Mutating an antibody Fv against a clostridial DUF961 protein

The target is a DUF961 domain-containing protein from Clostridia, and the sequence shown may be a single domain of it. The binder is an antibody Fv. Every structure and binding effect described here comes from computation, not measurement.

Target sequence: MEMTLMGLRPVKFQNKEGELIEGTTLYTAFEDKKGGVIGKKCEKFFANVDVELPTDLESGDKVEITFDYKGKIEYIDKI

Starting design: VH: QVQLQQPGAELVQPGTSVRLSCKASGYDFLLIYFHWVKQRPGQGLEWIGEIDAYDGETNYNEKFKTKATLTVDKSSSTAYMQLSSLTSEDSAVYYCTREDLYYDPGFYWGQGTLVTVSA VL: DIQMTQSPASLSASVGETVTITCRASGNLLFKLAWYQQKQGKSPQLLVYNTNNLEDGVPSRFSGSESGTQYSLKINSLQPEDFGSYYCQHVSVSSLTFGSGTKLELK

Numbering is sequential along each chain. Binder residues are labelled VH or VL.

The starting design lies across the target's strands and neighbouring loops. VH Leu31 and VH Tyr102 rest on target Val11 and Phe13, while VH Asp52, VH Glu99 and VL Glu55 form salt bridges with target Arg9, Lys44 and Lys16, respectively. VL Leu30 packs against target Met1, Phe30 and Phe45, and VL Phe31 lies on the target loop at Lys70 and Gly71.

Design 1. We change VH Leu31 to Tyr and VL Leu30 to Val. The first leucine touches target Val11, and the second touches target Met1, Phe30 and Phe45. This variant is predicted to bind worse than the starting design, which stays in place. No reliable pose emerges. Valine may be too short for its hydrophobic patch, or tyrosine too bulky, but we cannot separate the two.

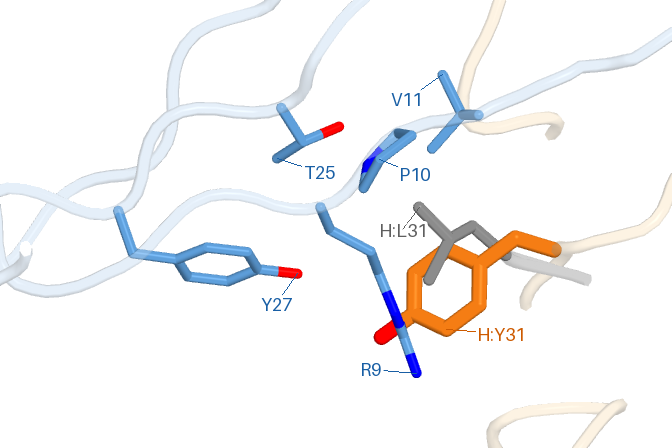
VH Leu31 to Tyr, overlaid on the earlier pose near target Arg9, Pro10 and Val11, with the old side chain gray, the new one orange and target residues blue. The close-ups each come from a single predicted structure, whose polar contacts are dashed; a bond that most other predictions lack is treated as absent in the text.

Design 2. VH Tyr33 to Asp replaces a ring that only grazes target Arg9, Tyr27 and Lys44. The predicted consequence for complex formation is little or no difference, so we keep the starting design. The aspartate forms a salt bridge with target Lys44, but the cost of taking both charges out of water may cancel the benefit.

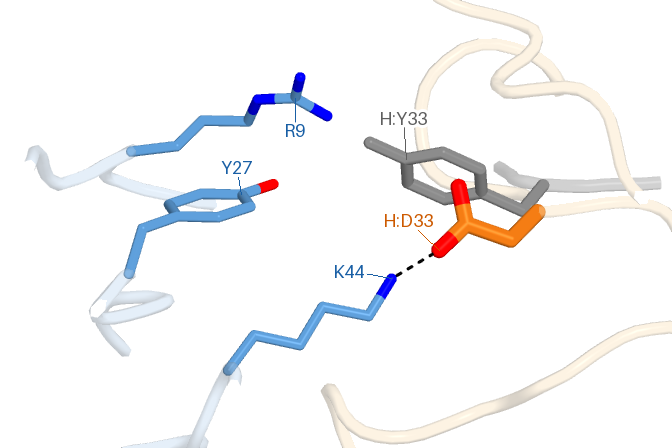
VH Tyr33 to Asp, with target Arg9, Tyr27 and Lys44.

Design 3. The mutations are VH Leu101 to Val, VL Gly27 to Pro and VL Phe31 to Tyr. The leucine brushes target Thr25, Lys44 and Phe46, the glycine brushes target Gly35, and the phenylalanine packs on target Lys70 and Gly71. Together they yield a looser predicted binder and are dropped. The pose is uncertain, so contacts cannot tell us which is responsible.

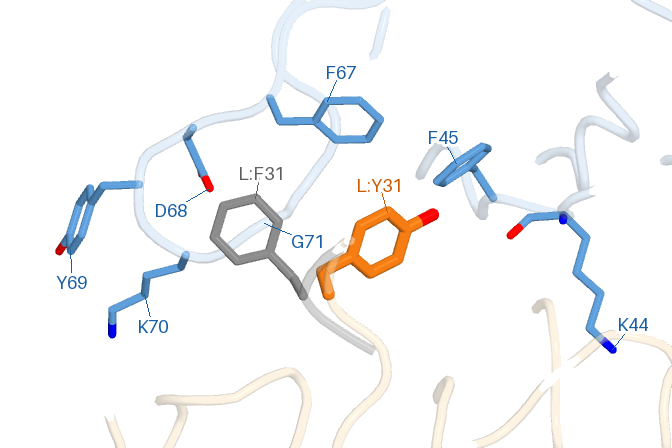
VL Phe31 to Tyr, overlaid on the earlier pose beside target Phe67 through Gly71.

Design 4. VL Val91 to Ser alters a CDR-L3 residue in faint contact with target Glu43. The variant is predicted to bind better and becomes the best design so far. Serine is just as marginal a contact, but VH Ile32 now packs on target Phe13, VH Leu101 packs on target Phe46, and VL Asn50 hydrogen-bonds to the backbone of target Gly71. The smaller side chain may let the surrounding loops settle closer.

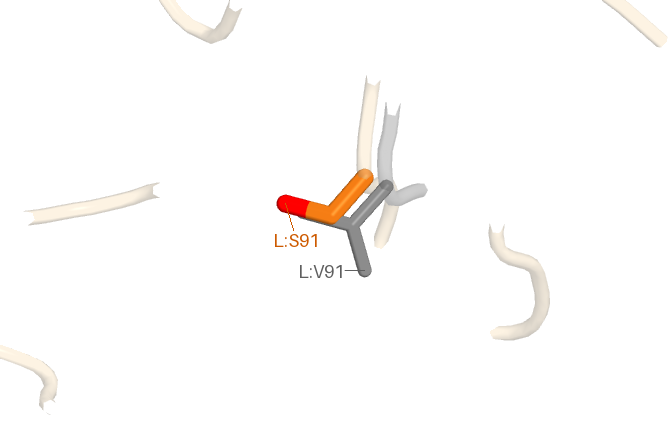
VL Val91 to Ser, with no target residue near enough to draw.

Design 5. Next come VH Ile32 to Val and VH Tyr102 to Glu. Both old residues pack on target Phe13, and the tyrosine's backbone hydrogen-bonds to target Lys72. The modelled effect is a gain, and both are carried forward. Both new residues still touch target Phe13, and the glutamate adds packing on target Ile21 and a hydrogen bond to target Asn15, although VL Asn50 loses its bonds to the target. Glutamate's flexible stem and polar tip may suit this mixed surface, but valine could share the credit.

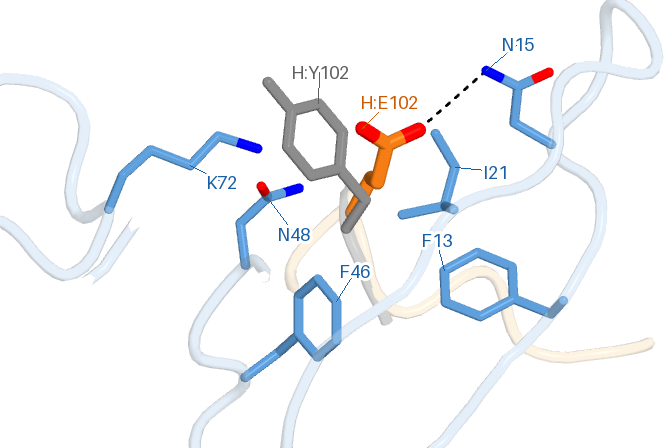
VH Tyr102 to Glu, with target Phe13, Asn15, Ile21, Phe46, Asn48 and Lys72.

Design 6. VL Glu55 to Arg changes the CDR-L2 residue that forms a salt bridge with target Lys16. It yields a far looser predicted binder, so design 5 stands. There is no trustworthy pose, but the likely reason is simple: an attraction between opposite charges has become a repulsion between positive ones.

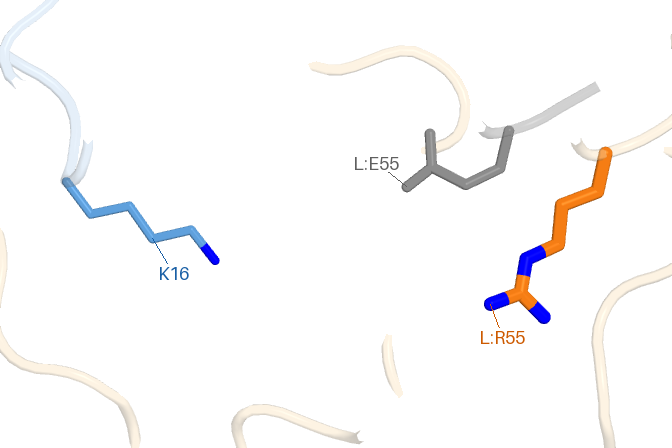
VL Glu55 to Arg, with target Lys16.

Design 7. VH Tyr103 to Glu replaces a CDR-H3 residue that just reaches target Lys16. The variant is predicted to bind far worse and is set aside. It has no dependable pose, and the tyrosine's slight contact does not explain so large a loss.

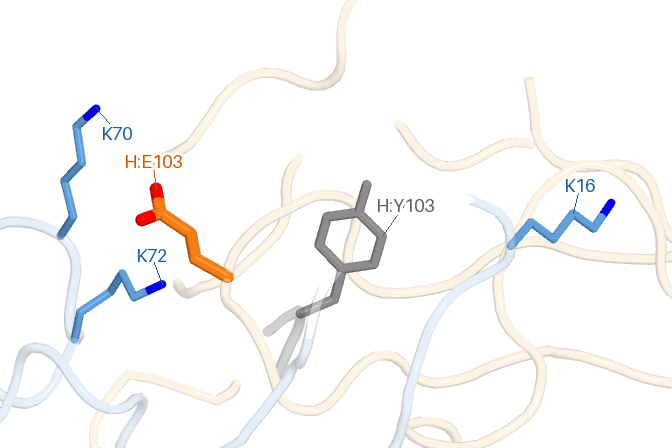
VH Tyr103 to Glu, with target Lys16, Lys70 and Lys72.

Design 8. VH Tyr103 to Glu now comes with VH Phe29 to Asn and VL Thr51 to Ile. Of the old residues, only the tyrosine reaches the target, lightly, at Lys16. The computed result is a loss, and design 5 remains best. The glutamate pairs with target Lys72, the asparagine bonds to the backbone of target Lys12, and the isoleucine makes no steady contact. However, VH Leu101 leaves target Phe46 and VL Ser92 loses a hydrogen bond to target Glu43, which may outweigh the additions.

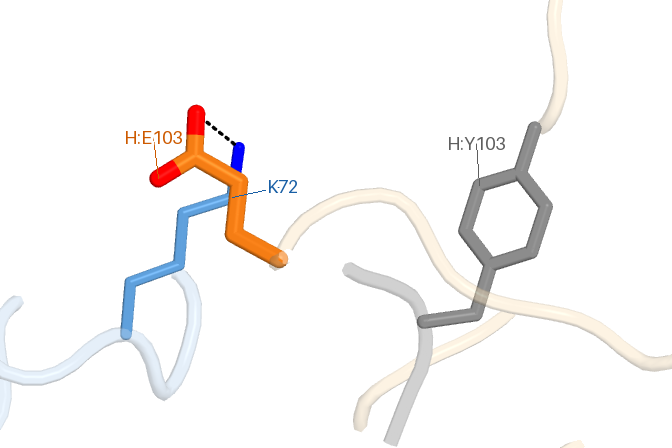
VH Tyr103 to Glu beside target Lys72, with the old binder overlaid on the new pose.

Design 9. We change VH Asp100 to Pro and VL Asn53 to Gln. The aspartate skims target Phe13, Asn15 and Lys16, while the asparagine packs on target Lys70. The pair yields a much looser predicted binder and is discarded. With no clear pose, we can only suggest that proline distorts CDR-H3 or that the longer glutamine fits poorly against the target loop.

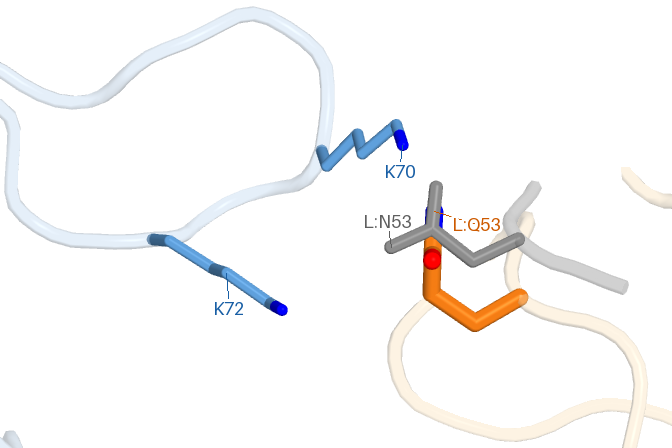
VL Asn53 to Gln, with target Lys70 and Lys72.

Design 10. The mutations are VH Gly26 to Ser, VH Tyr33 to Glu and VH Tyr54 to Asp. The old contacts are all light: glycine with target Gln14, both tyrosines with target Arg9, and VH Tyr33 also with target Lys44. The variant is predicted to bind worse and is not kept. VH Glu33 and VH Asp54 form salt bridges with target Lys44 and Arg9, respectively, while the serine has no steady contact. Hydrogen bonds from the VH Tyr27 backbone to target Gln14 and from VL Ser92 to target Glu43 disappear. As in design 2, added salt bridges do not guarantee a predicted gain.

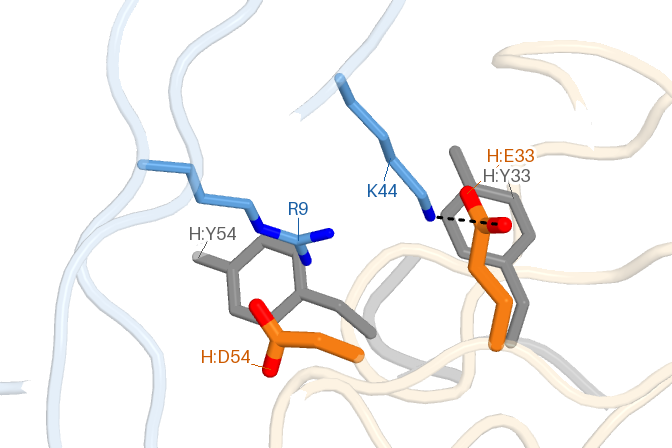
VH Tyr33 to Glu and VH Tyr54 to Asp, with target Arg9 and Lys44.

Design 11. Here we make VH Leu30 to Glu, VH Leu31 to Asp and VH Phe107 to Ala. VH Leu30 grazes target Lys12, VH Leu31 packs on target Val11, and the phenylalanine has no steady contact. The predicted effect is a gain, making this the best design so far. Both acids lightly touch target Arg9, the aspartate also brushes target Lys12, and the alanine's backbone bonds to target Lys16. VH Glu102 takes over packing on target Phe46 from VH Leu101. Negative charge may suit this basic stretch, though no single mutation can be credited.

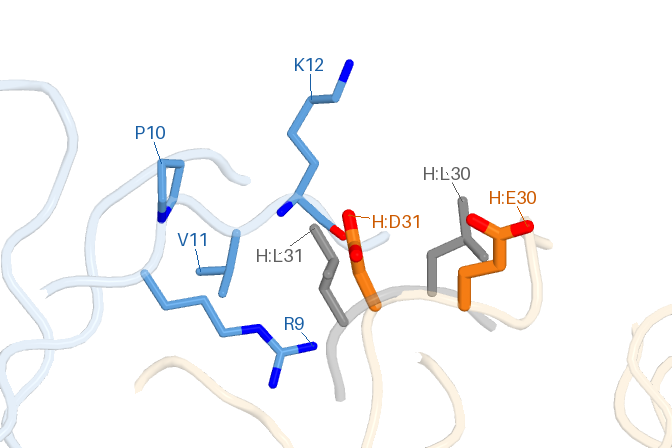
VH Leu31 to Asp and VH Leu30 to Glu, with target Arg9 through Lys12.

Design 12. VL Thr51 to Ile is tried alone, at a position with no steady target contact. It yields a looser predicted binder, so design 11 stands. Isoleucine makes no steady contact either, but VL Phe31 trades target Lys70 for Phe67, and the bonds from VL Asn50 to target Gly71 and from VH Ala107 to target Lys16 are lost. The larger, nonpolar side chain probably acts indirectly by shifting nearby loops.

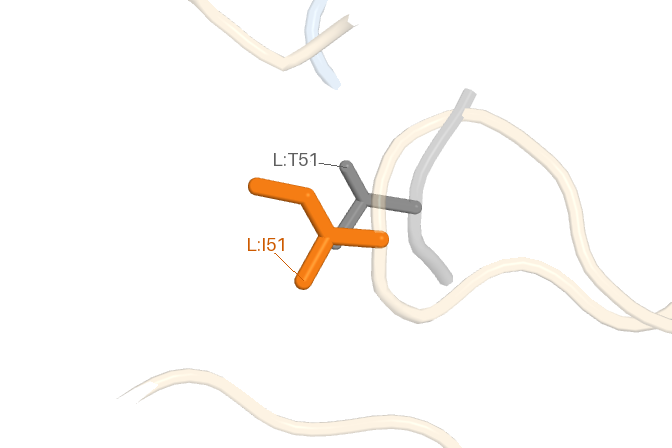
VL Thr51 to Ile, with no target residue within drawing range.

Design 13. We combine VH Tyr27 to Phe, VH Phe29 to Asn and VH Tyr103 to Glu. VH Tyr27 packs on target Phe13, Gln14 and Leu20, with a backbone bond to Gln14. VH Phe29 has no steady contact, and VH Tyr103 packs on target Lys72. The variant is predicted to bind better, and all three are carried forward. VH Phe27 keeps the contacts with target Gln14 and Leu20, while the other new residues make no steady ones. VH Asp28 gains packing on target Lys12 and Phe13, and VH Val2 on target Gln14, though VH Ala107 and VL Asn50 lose hydrogen bonds. A reseated CDR-H1 may explain the gain. Compared with designs 7 and 8, this suggests that the effect of VH Glu103 depends on its surroundings.

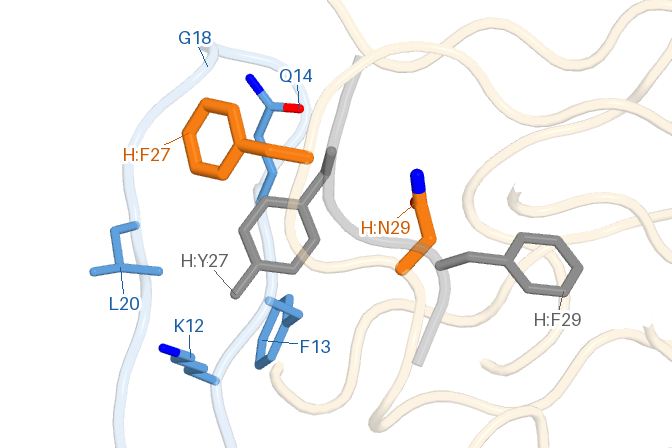
VH Tyr27 to Phe and VH Phe29 to Asn, with target Lys12, Phe13, Gln14 and Leu20.

Design 14. VH Glu102 to Tyr restores the original residue where glutamate now packs on target Ile21 and Phe46 and hydrogen-bonds to target Asn48. The modelled consequence is a loss, so we keep design 13. Tyrosine packs on target Phe46, Asn48 and Lys72, but lacks the hydrogen bond and the Ile21 contact. VH Phe27 also leaves target Leu20, while VL Asn50 regains its bonds. This single change supports glutamate here, probably because it combines packing with a polar bond.

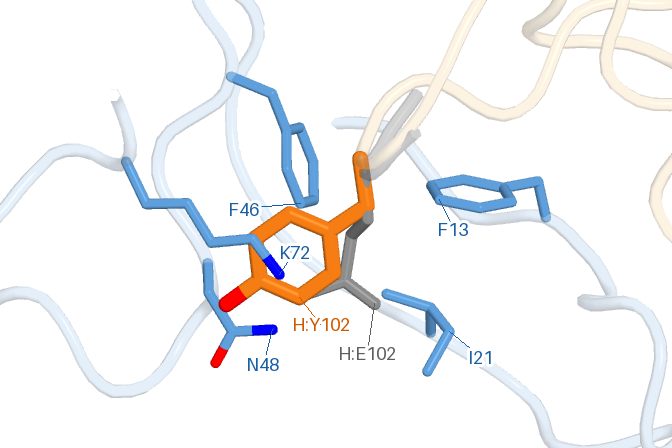
VH Glu102 to Tyr, with target Ile21, Phe46, Asn48 and Lys72.

Design 15. VH Tyr33 to Phe removes the hydroxyl from a ring that brushes target Arg9 and Lys44. It yields a binder predicted to be about equivalent to the best design so far, which stays. Phenylalanine makes the same faint contacts, though VH Phe27 loses its packing on target Leu20. Along with design 2, this suggests a tolerant position.

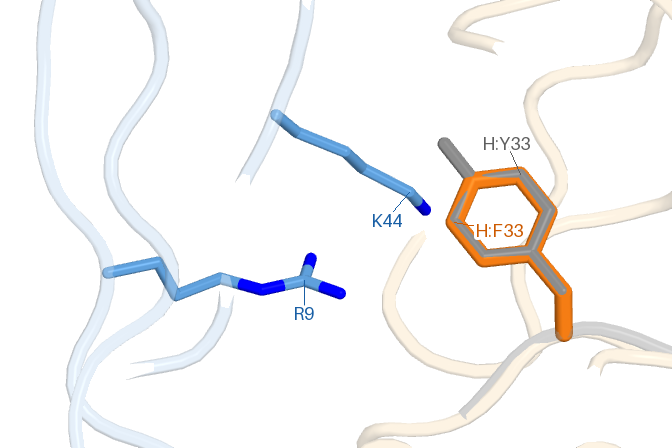
VH Tyr33 to Phe, with target Arg9 and Lys44.

Design 16. We change VL Phe31 to Ile and VL Asn53 to Asp. Phenylalanine packs on target Lys70 and Gly71, while asparagine packs on Lys70 and bonds to its backbone. The variant is predicted to bind far worse and is dropped. Isoleucine reaches only target Gly71, and aspartate keeps the packing but not the bond. VL Asn52 also loses its bond to target Tyr69, though VL Asn50 gains one to target Lys70. Aspartate cannot donate a hydrogen bond as asparagine does, and isoleucine lacks a flat ring, so either could be responsible.

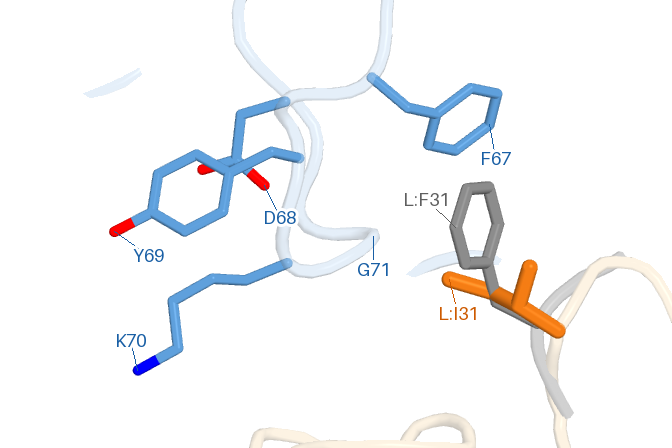
VL Phe31 to Ile, with target Phe67 through Gly71.

Design 17. The mutations are VH Phe27 to Leu, VH Asp100 to Met and VL Val93 to Tyr. Phenylalanine contacts target Gln14 and Leu20, aspartate packs on target Phe13, and valine lies along target Cys42 to Lys44. The computed effect is a large loss, leaving design 13 in place. Tyrosine keeps valine's contacts and adds target Tyr27. Leucine, however, retains only packing on target Gln14, methionine has no steady contact, and VH Asp28 loses its packing. The damage therefore seems to lie on the VH side.

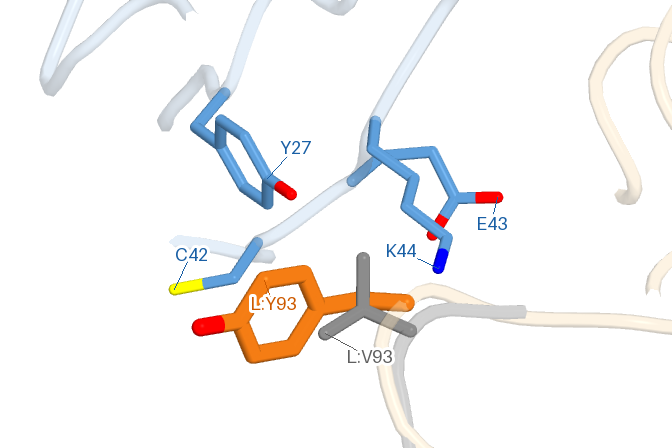
VL Val93 to Tyr, with target Tyr27, Cys42, Glu43 and Lys44.

Design 18. We make VH Tyr54 to Phe, VH Leu101 to Ile and VL Asn52 to Asp. Tyrosine packs on target Arg9, leucine on target Val11, Phe13 and Phe46, and asparagine hydrogen-bonds to target Tyr69 and Lys70. These yield a far looser predicted binder and are not kept. Isoleucine preserves leucine's contacts, but phenylalanine only grazes target Arg9 and aspartate only grazes target Tyr69. VL Phe31 leaves target Lys70, and VH Glu102 loses its bond to target Asn48. Losing the asparagine's bonds is a plausible cause, though it is not isolated.

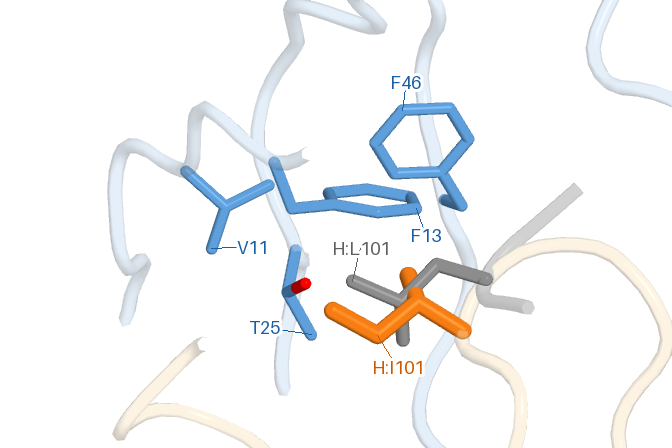
VH Leu101 to Ile, with target Val11, Phe13, Thr25 and Phe46.

The best design overall is design 13, which has a confidently modelled interface and is predicted to bind far better than the start. It accumulates the mutations of designs 4, 5, 11 and 13.

Final design: VH: QVQLQQPGAELVQPGTSVRLSCKASGFDNEDVYFHWVKQRPGQGLEWIGEIDAYDGETNYNEKFKTKATLTVDKSSSTAYMQLSSLTSEDSAVYYCTREDLEEDPGAYWGQGTLVTVSA VL: DIQMTQSPASLSASVGETVTITCRASGNLLFKLAWYQQKQGKSPQLLVYNTNNLEDGVPSRFSGSESGTQYSLKINSLQPEDFGSYYCQHSSVSSLTFGSGTKLELK

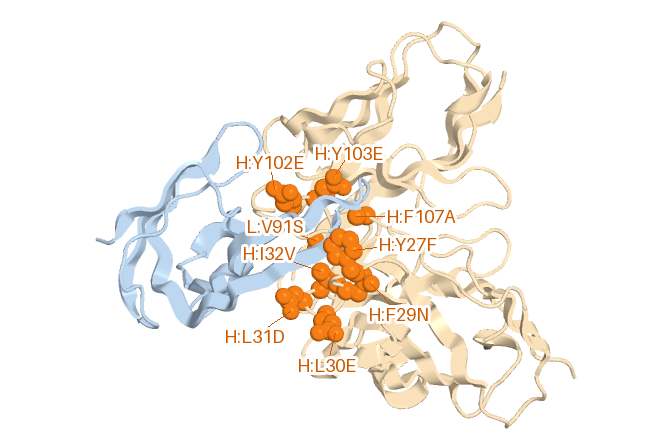
The whole final complex, with the target pale blue, the binder pale orange and side chains that differ from the start as orange spheres.

The predictions favor a binder that covers the target's hydrophobic patches and meets its basic residues with well-placed acids. In the final model, VH Val32 and VH Leu101 cover the patch around target Phe13, VH Phe27 lies on target Gln14 and Leu20, and VL Leu30 covers target Met1, Phe30 and Phe45. VH Asp52, VH Glu99 and VL Glu55 pair with target Arg9, Lys44 and Lys16. Single mutations support glutamate at VL 55 and VH 102, and small polar residues at VL 51 and VL 91.

With less certainty, because they were changed in groups, the predictions also favor acids at VH 30 and VH 31, a ring at VH 27, and VL Phe31, VL Asn52 and VL Asn53 against the target loop from Tyr69 to Gly71. They argue against positive charge facing target Lys16, against replacing those asparagines with aspartate, and against adding salt bridges at the expense of existing packing and hydrogen bonds.